Substitutions in a nanobody against elongation factor 1-beta

The target is elongation factor 1-beta from Candidatus Pacearchaeota, possibly a single domain of it.

Target sequence: MIIAQLKVMPSSPEDDLTKIESNVTKKLEELEAKLHKNERQPIAFGLNALIFTILWPDKRSLDIVEEEIAKIDNVQSAEIIDARRAVG

Starting nanobody, numbered sequentially along the chain: QVKLQESGGGLVQPGGSLRLSCASSVPGVRFFVTGWYRQAPGKQRELVAGIFSNGQILYADSVKGRFTISRDDAKNTVFLQMNSLTTEDTAVYYCNALELLRRYIPQYWGQGTQVTVSS

The two are predicted to dock like this:
């Protein structure tokens, strides 16, 4: 298992963060990722980065996560910013 | 190196106008958002206005209807037109730009320009 952090940037400070979080969580479940937690990090100009900590199967590339999450409405960018193997 | 240079601050009477400029040493298209914060003595720095790469604009409630943010991509410059100024607008105004890079989100700050509204 891989423990990864996904950073999602909304496209606008006016975007409904709860709706974006819900849509990302739903897509992560469809991709068979296990969501450990999500956090909001204030940046500037009313923007928050959304940080999702996920468990991901070793055999699958994390690129599919970035690609699929970036397609979600009101997502400006989706990037894996940290990825580590779970011990064991 | 990214550098932001503010200009246009000064002393003005209540009801007056000023236009601030923020010139960037790099093409402004690199920034996801560029805008203005201000800090009055003894107060926290606060957002004034921002203009996003997609053209969306954000204003603090305290300045809506009086301030207008705009940009000129040919000049790599963002402007803040400030009308109907009051003593409450007295502050150092800072240009701030945010870039979305692959692993981090750098912010760039200008040195600030003083706006003083006084009778």
């Amino acid at each position: 298992m891989i423990i990864a952090q996904l950073k999602v940037m909304p496209s606008s400070p006016e975007d409904d963060l709860t709706k974006i979080e819900s849509n990302v969580t739903k897509k992560l479940e469809e991709l068979e990722a296990k969501l450990h937690k999500n956090e909001r990090q204030p940046i500037a100009f009313g923007l928050n980065a959304l940080i999702f900590t996920i468990l991901w199967p070793d055999k699958r590339s994390l690129d599919i996560v970035e690609e699929e999450i970036a397609k979600i409405d009101n997502v400006q960018s989706a990037e894996i910013i940290d990825a580590r193997r779970a011990v064991g | 190196q990214v550098k932001l240079q503010e200009s246009g601050g000064g002393l003005v009477q209540p009801g007056g106008s000023l236009r601030l400029s923020c010139a960037s040493s790099v093409p402004g298209v690199r920034f996801f958002v560029t805008g203005w914060y201000r800090q009055a003595p003894g107060k926290q720095r606060e957002l004034v206005a921002g203009i996003f790469s997609n053209g969306q604009i954000l204003y603090a409630d305290s300045v809506k209807g009086r301030f207008t943010i705009s940009r000129d991509d040919a000049k790599n410059t963002v402007f803040l037109q400030m009308n109907s100024l009051t003593t409450e607008d007295t502050a150092v105004y800072y240009c701030n730009a945010l870039e979305l890079l692959r692993r981090y989100i750098p912010q760039y700050w200008g040195q600030g320009t003083q706006v003083t509204v006084s009778s």

All structures and binding outcomes here come from computation, not from experiment.

Trial 1. G to I at position 35, in the binder's CDR1, makes predicted binding far weaker than for the starting design, which remains the parent. The glycine lies just within reach of F45, in a target loop. The variant cannot be placed on the target with confidence, which suggests that a branched side chain has no room beside this ring.

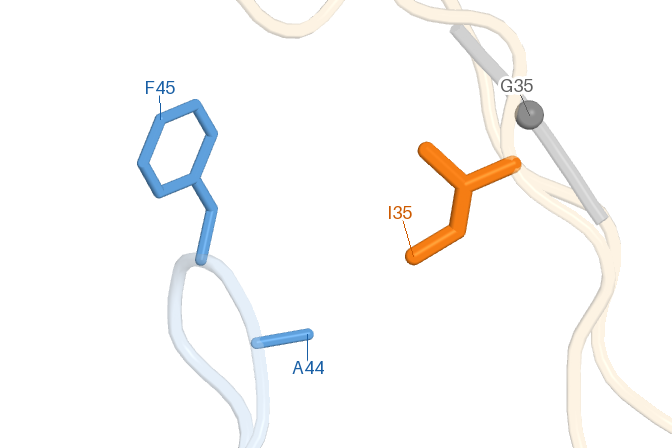
G to I at position 35 near target A44 and F45, with the old residue in gray, the new in orange and target residues in blue. In every panel, a dashed line is a polar contact in that particular model; the text goes by what most predictions agree on, which may be fewer bonds.

Trial 2. G to S at position 50, in CDR2, is predicted to stabilize the complex, and the variant becomes the parent. Like the glycine, the serine only grazes target F45, but binder L58 now packs against target E14. The small side chain may subtly adjust how this region sits, though its own contacts do not explain the gain.

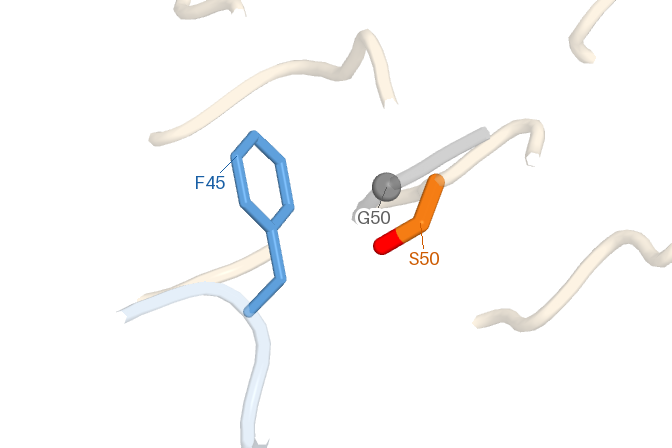
G to S at position 50, beside target F45.

Trial 3. With G to D at position 35 and N to D at position 54, the nanobody is much less likely to bind, by the model. In the parent, these CDR1 and CDR2 residues lightly touch target F45 and S11, respectively. The variant has no reliable pose and is dropped. Crowding F45 with a carboxylate is a plausible cause, but the two substitutions cannot be separated.

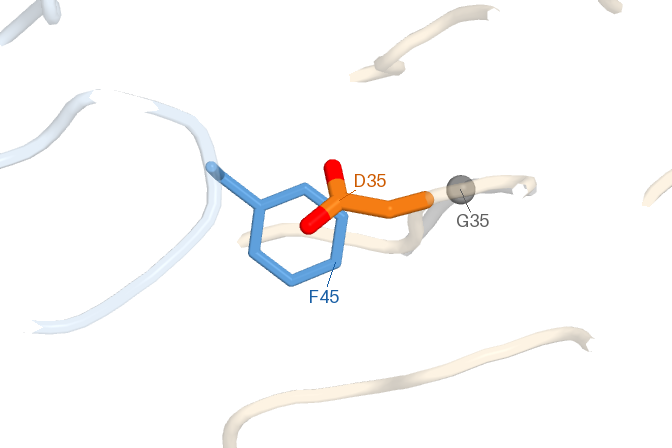
G to D at position 35 near target F45, with the variant laid onto the parent's pose.

Trial 4. G to Y at position 35 has a strongly negative predicted effect, so the parent stands. The tyrosine packs on target A44 and F45 and hydrogen-bonds to the F45 backbone, while binder N54 gains a bond to the backbone of target S11. However, binder V33 and Y37 stop packing on F45, and Y37 loses its bond to that residue's backbone. With the isoleucine and aspartate results, this suggests that glycine leaves space that F45 needs.

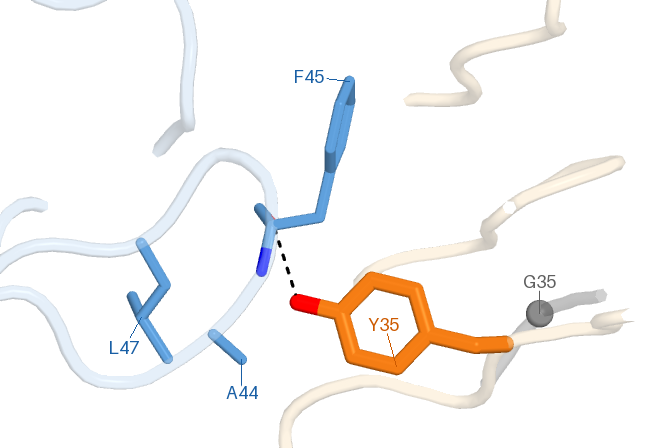
G to Y at position 35, with target A44, F45 and L47.

Trial 5. T to V at position 34, in CDR1, leaves predicted binding about the same, and the threonine stays. Valine keeps a similar shape while replacing the hydroxyl with a methyl group. Either residue makes only marginal contact with target F45, so the hydroxyl appears to matter little to the interface.

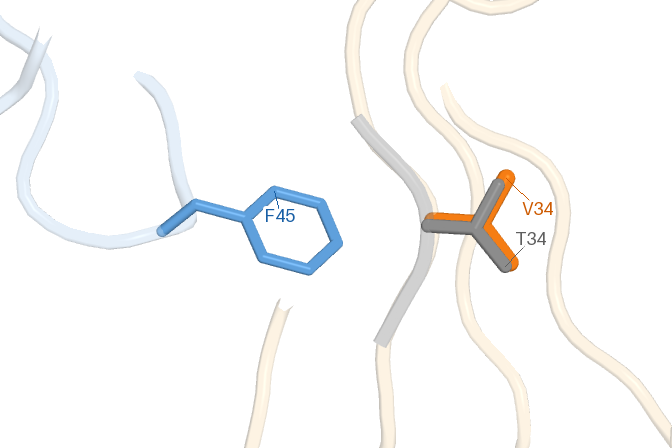
T to V at position 34, near target F45.

Trial 6. V to I at position 33 and L to W at position 100 are together predicted to destabilize the complex severely, and neither is kept. In the parent, V33 of CDR1 packs on target F45, and L100 of CDR3 rests on M9 in a target strand. No dependable pose emerges for the variant. Both substitutions add hydrophobic bulk, and either could overfill a close fit.

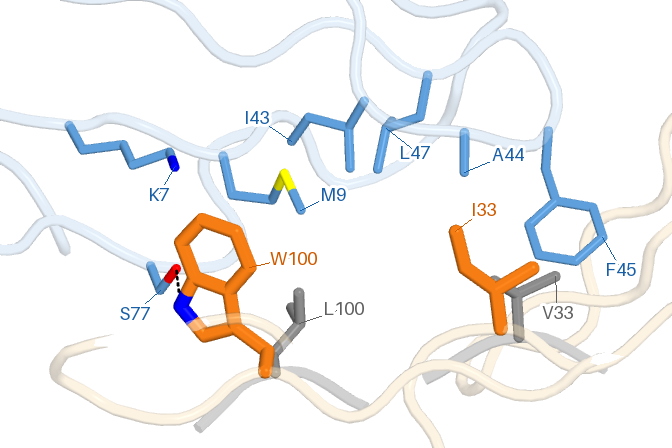
V to I at position 33 and L to W at position 100, with target residues including M9, I43 and F45.

Trial 7. Predicted binding is far weaker with V to T at position 33, and the parent is retained. The valine packs against target F45, whereas the threonine variant yields no trustworthy pose. The two side chains are close in size, so the likely problem is a polar hydroxyl at a nonpolar contact.

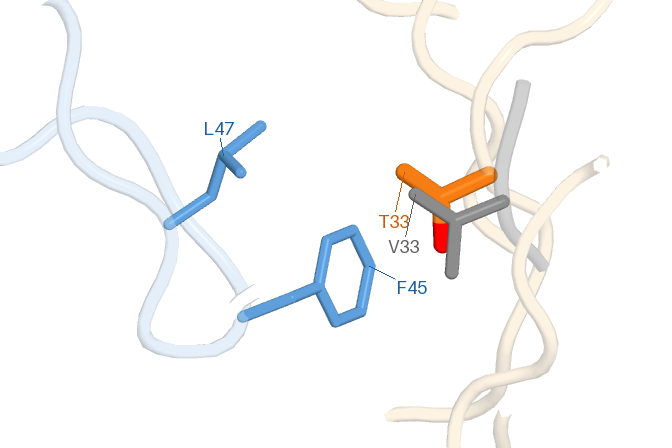
V to T at position 33, with target F45 and L47.

Trial 8. L to A at position 101 with R to H at position 102, both in CDR3, has a roughly neutral predicted effect and is not adopted. The leucine brushes target E79, and the alanine brushes E79 and K7. The arginine forms salt bridges with target E66 and E79, while the histidine hydrogen-bonds to E79 and preserves the packing against it. The salt bridges thus seem replaceable, at least alongside the alanine.

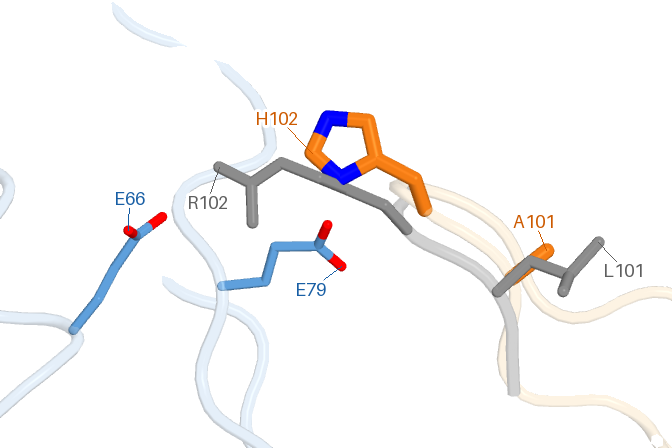
L to A at position 101 and R to H at position 102, with target E66 and E79.

Trial 9. L to T at position 100 makes the nanobody less likely to bind, by the model, and the leucine stays. Packing on target M9 gives way to a glancing contact with target Q76, and binder R102 loses its salt bridge to target E79. Threonine is probably too short and polar to cover the methionine as leucine does.

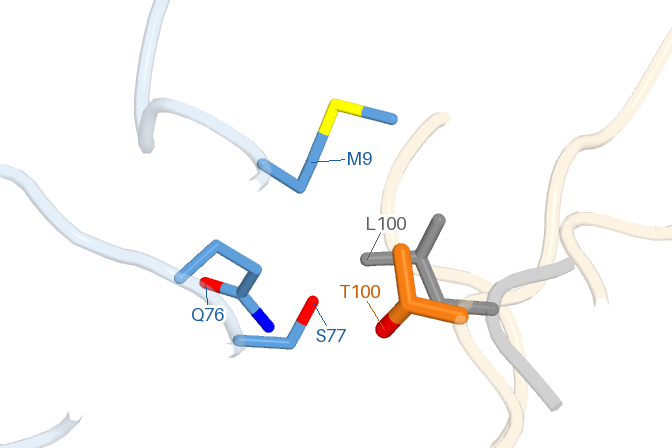
L to T at position 100, with target M9, Q76 and S77.

Trial 10. L to V at position 98, in CDR3, is predicted to destabilize the complex greatly and is discarded. Valine still packs on target F45, and binder Q107 gains a hydrogen bond to the backbone of target I43. Further along CDR3, though, R102 loses its salt bridge and R103 its backbone hydrogen bond, both to target E79. The shorter, beta-branched residue may shift the loop away from that strand.

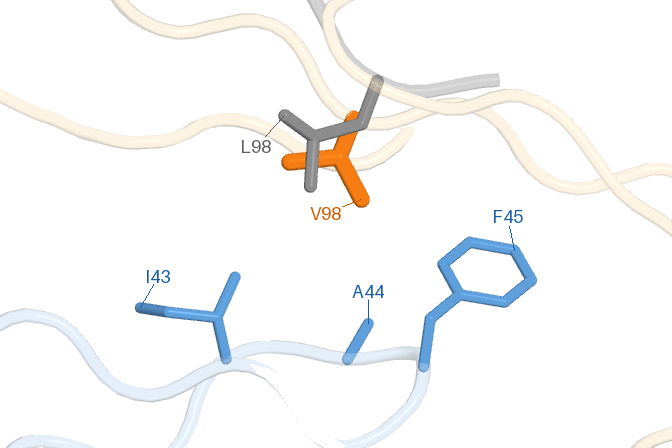
L to V at position 98, with target I43, A44 and F45.

Trial 11. R to G at position 103 and I to S at position 105, both in CDR3, give stronger predicted binding, and this variant becomes the parent. Glycine preserves the backbone hydrogen bond to target E79, which needs no side chain. Serine trades the isoleucine's packing on target K7, M9 and I43 for a hydrogen bond to K7. Binder L98 now packs on I43, and binder Q107 bonds to the I43 backbone. Smaller residues may let CDR3 settle against the target's strands, but neither substitution can be credited alone.

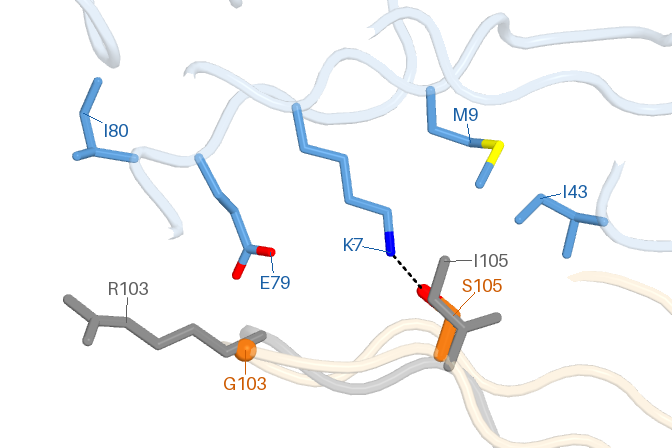
R to G at position 103 and I to S at position 105, with target residues including K7, M9, I43 and E79.

Trial 12. With T to I at position 34, the nanobody is about as likely to bind as the parent, by the model, so the parent is unchanged. Isoleucine, like threonine and valine, only skims target F45. Added hydrophobic bulk apparently finds little target surface to cover here.

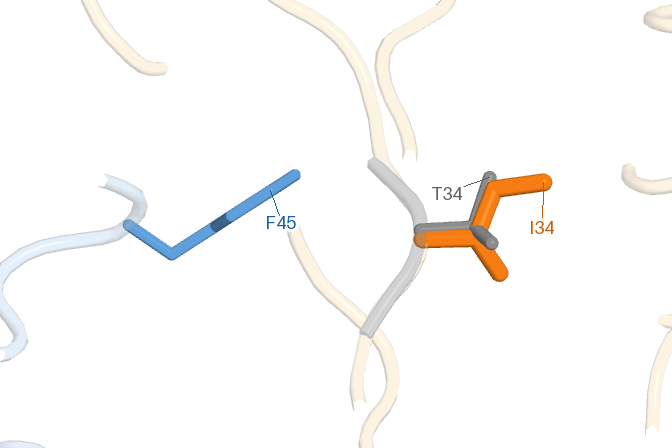
T to I at position 34, near target F45.

Trial 13. The predicted effect of P to Y at position 106, in CDR3, is positive, making this the new parent. Neither residue has a lasting contact with the target. Elsewhere, binder G103 gains a backbone hydrogen bond to target K7, and binder R102 gives up its salt bridge to target E66. The benefit is presumably indirect: removing proline's constraint may let the loop align better with the target.

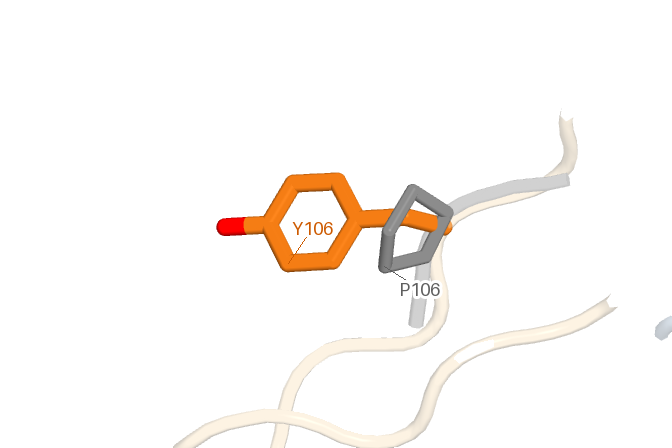
P to Y at position 106, with no target residue close enough to be drawn.

Trial 14. F to R at position 32, in CDR1, combined with R to F at position 102 makes predicted binding much weaker, and both are set aside. The parent's F32 packs on target S11, L47 and Q76. Arginine there keeps the Q76 packing and hydrogen-bonds to the S11 backbone, but no longer packs on target L47. Binder S50 gains packing on target F45. Position 102 hardly reaches target E79 with either residue, so losing the ring at 32 is the likelier cause, though it is not tested alone.

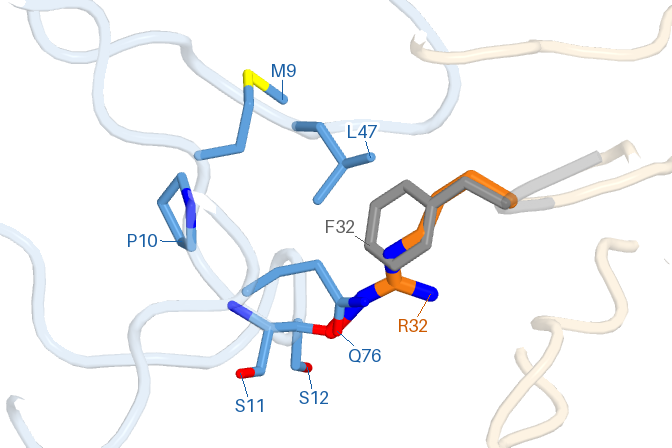
F to R at position 32, with target residues including S11, L47 and Q76.

Trial 15. G to R at position 103 with Y to E at position 104, in CDR3, has a large negative predicted effect, and the parent is kept. The restored arginine packs on target I81 and bonds to its backbone, but the glycine's backbone hydrogen bonds to target K7 and E79 are gone. The tyrosine lightly touches target K7 and I81, and the glutamate only K7, without forming a salt bridge. Lost backbone pairing may explain the result, although either substitution could be responsible.

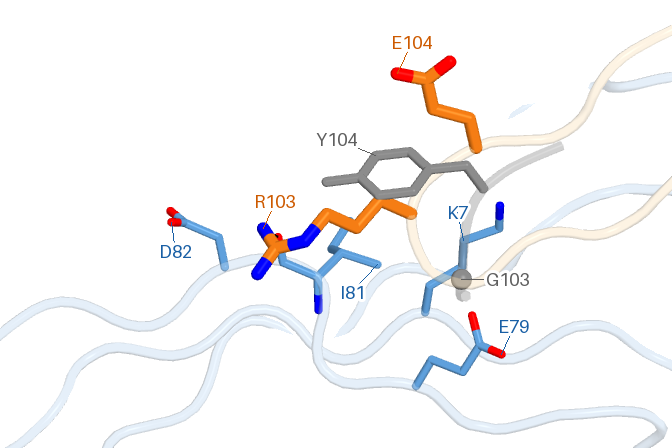
G to R at position 103 and Y to E at position 104, with target K7, E79, I81 and D82.

Trial 16. S to G at position 50 and Y to E at position 104 are jointly predicted to destabilize the complex substantially, and neither is carried forward. Position 50 remains at the fringe of target F45, and the glutamate again merely grazes target K7. Binder L58 loses its packing on target P13 and E14, and binder L98 its packing on F45. The E14 loss mirrors the gain in trial 2. Glutamate at 104 appears in both this variant and the previous one, but its own cost is not isolated.

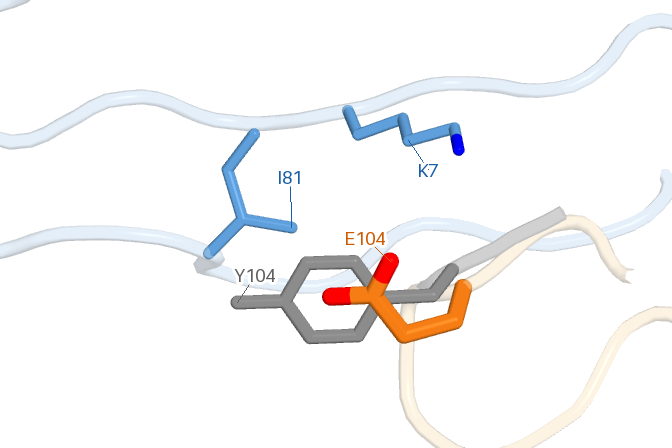
Y to E at position 104, with target K7 and I81.

The best design is the variant from trial 13, which carries G to S at position 50, R to G at position 103, I to S at position 105 and P to Y at position 106. Its modelled interface is confident, and its predicted binding is far stronger than that of the starting nanobody.

Final sequence: QVKLQESGGGLVQPGGSLRLSCASSVPGVRFFVTGWYRQAPGKQRELVASIFSNGQILYADSVKGRFTISRDDAKNTVFLQMNSLTTEDTAVYYCNALELLRGYSYQYWGQGTQVTVSS

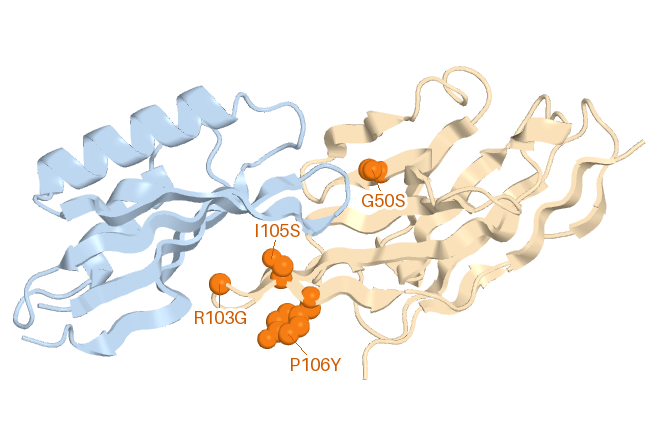
The final complex, with the target in pale blue, the binder in pale orange and side chains that differ from the start as orange spheres.

The predictions favor a close, largely nonpolar fit around target F45, supplied by binder V33, Y37, L47, N96 and L98, with Y37 also bonding to the F45 backbone. Nearby, they favor glycine at binder position 35 and serine over glycine at 50, while 34 accepts threonine, valine or isoleucine. The target's S11 to E14 loop is met by binder F32, F52, Q56 and L58, with the two aromatic rings also covering target L47.

Along the target's strands, the predictions favor leucine at binder positions 98 and 100, against target I43 and M9. They also favor the small pair G103 and S105, which hydrogen-bond to target K7 and, through G103, to E79. Tyrosine is preferred to proline at 106, and binder Q107 bonds to the backbone of target I43. Salt bridges from binder position 102 appear dispensable.

The substitutions to avoid, by the model, are larger residues at 35, a polar one at 33 and shorter ones at 98 or 100. Arginine at 32, glutamate at 104 and added bulk at 33 or 100 are also suspect, though each is seen only in combination.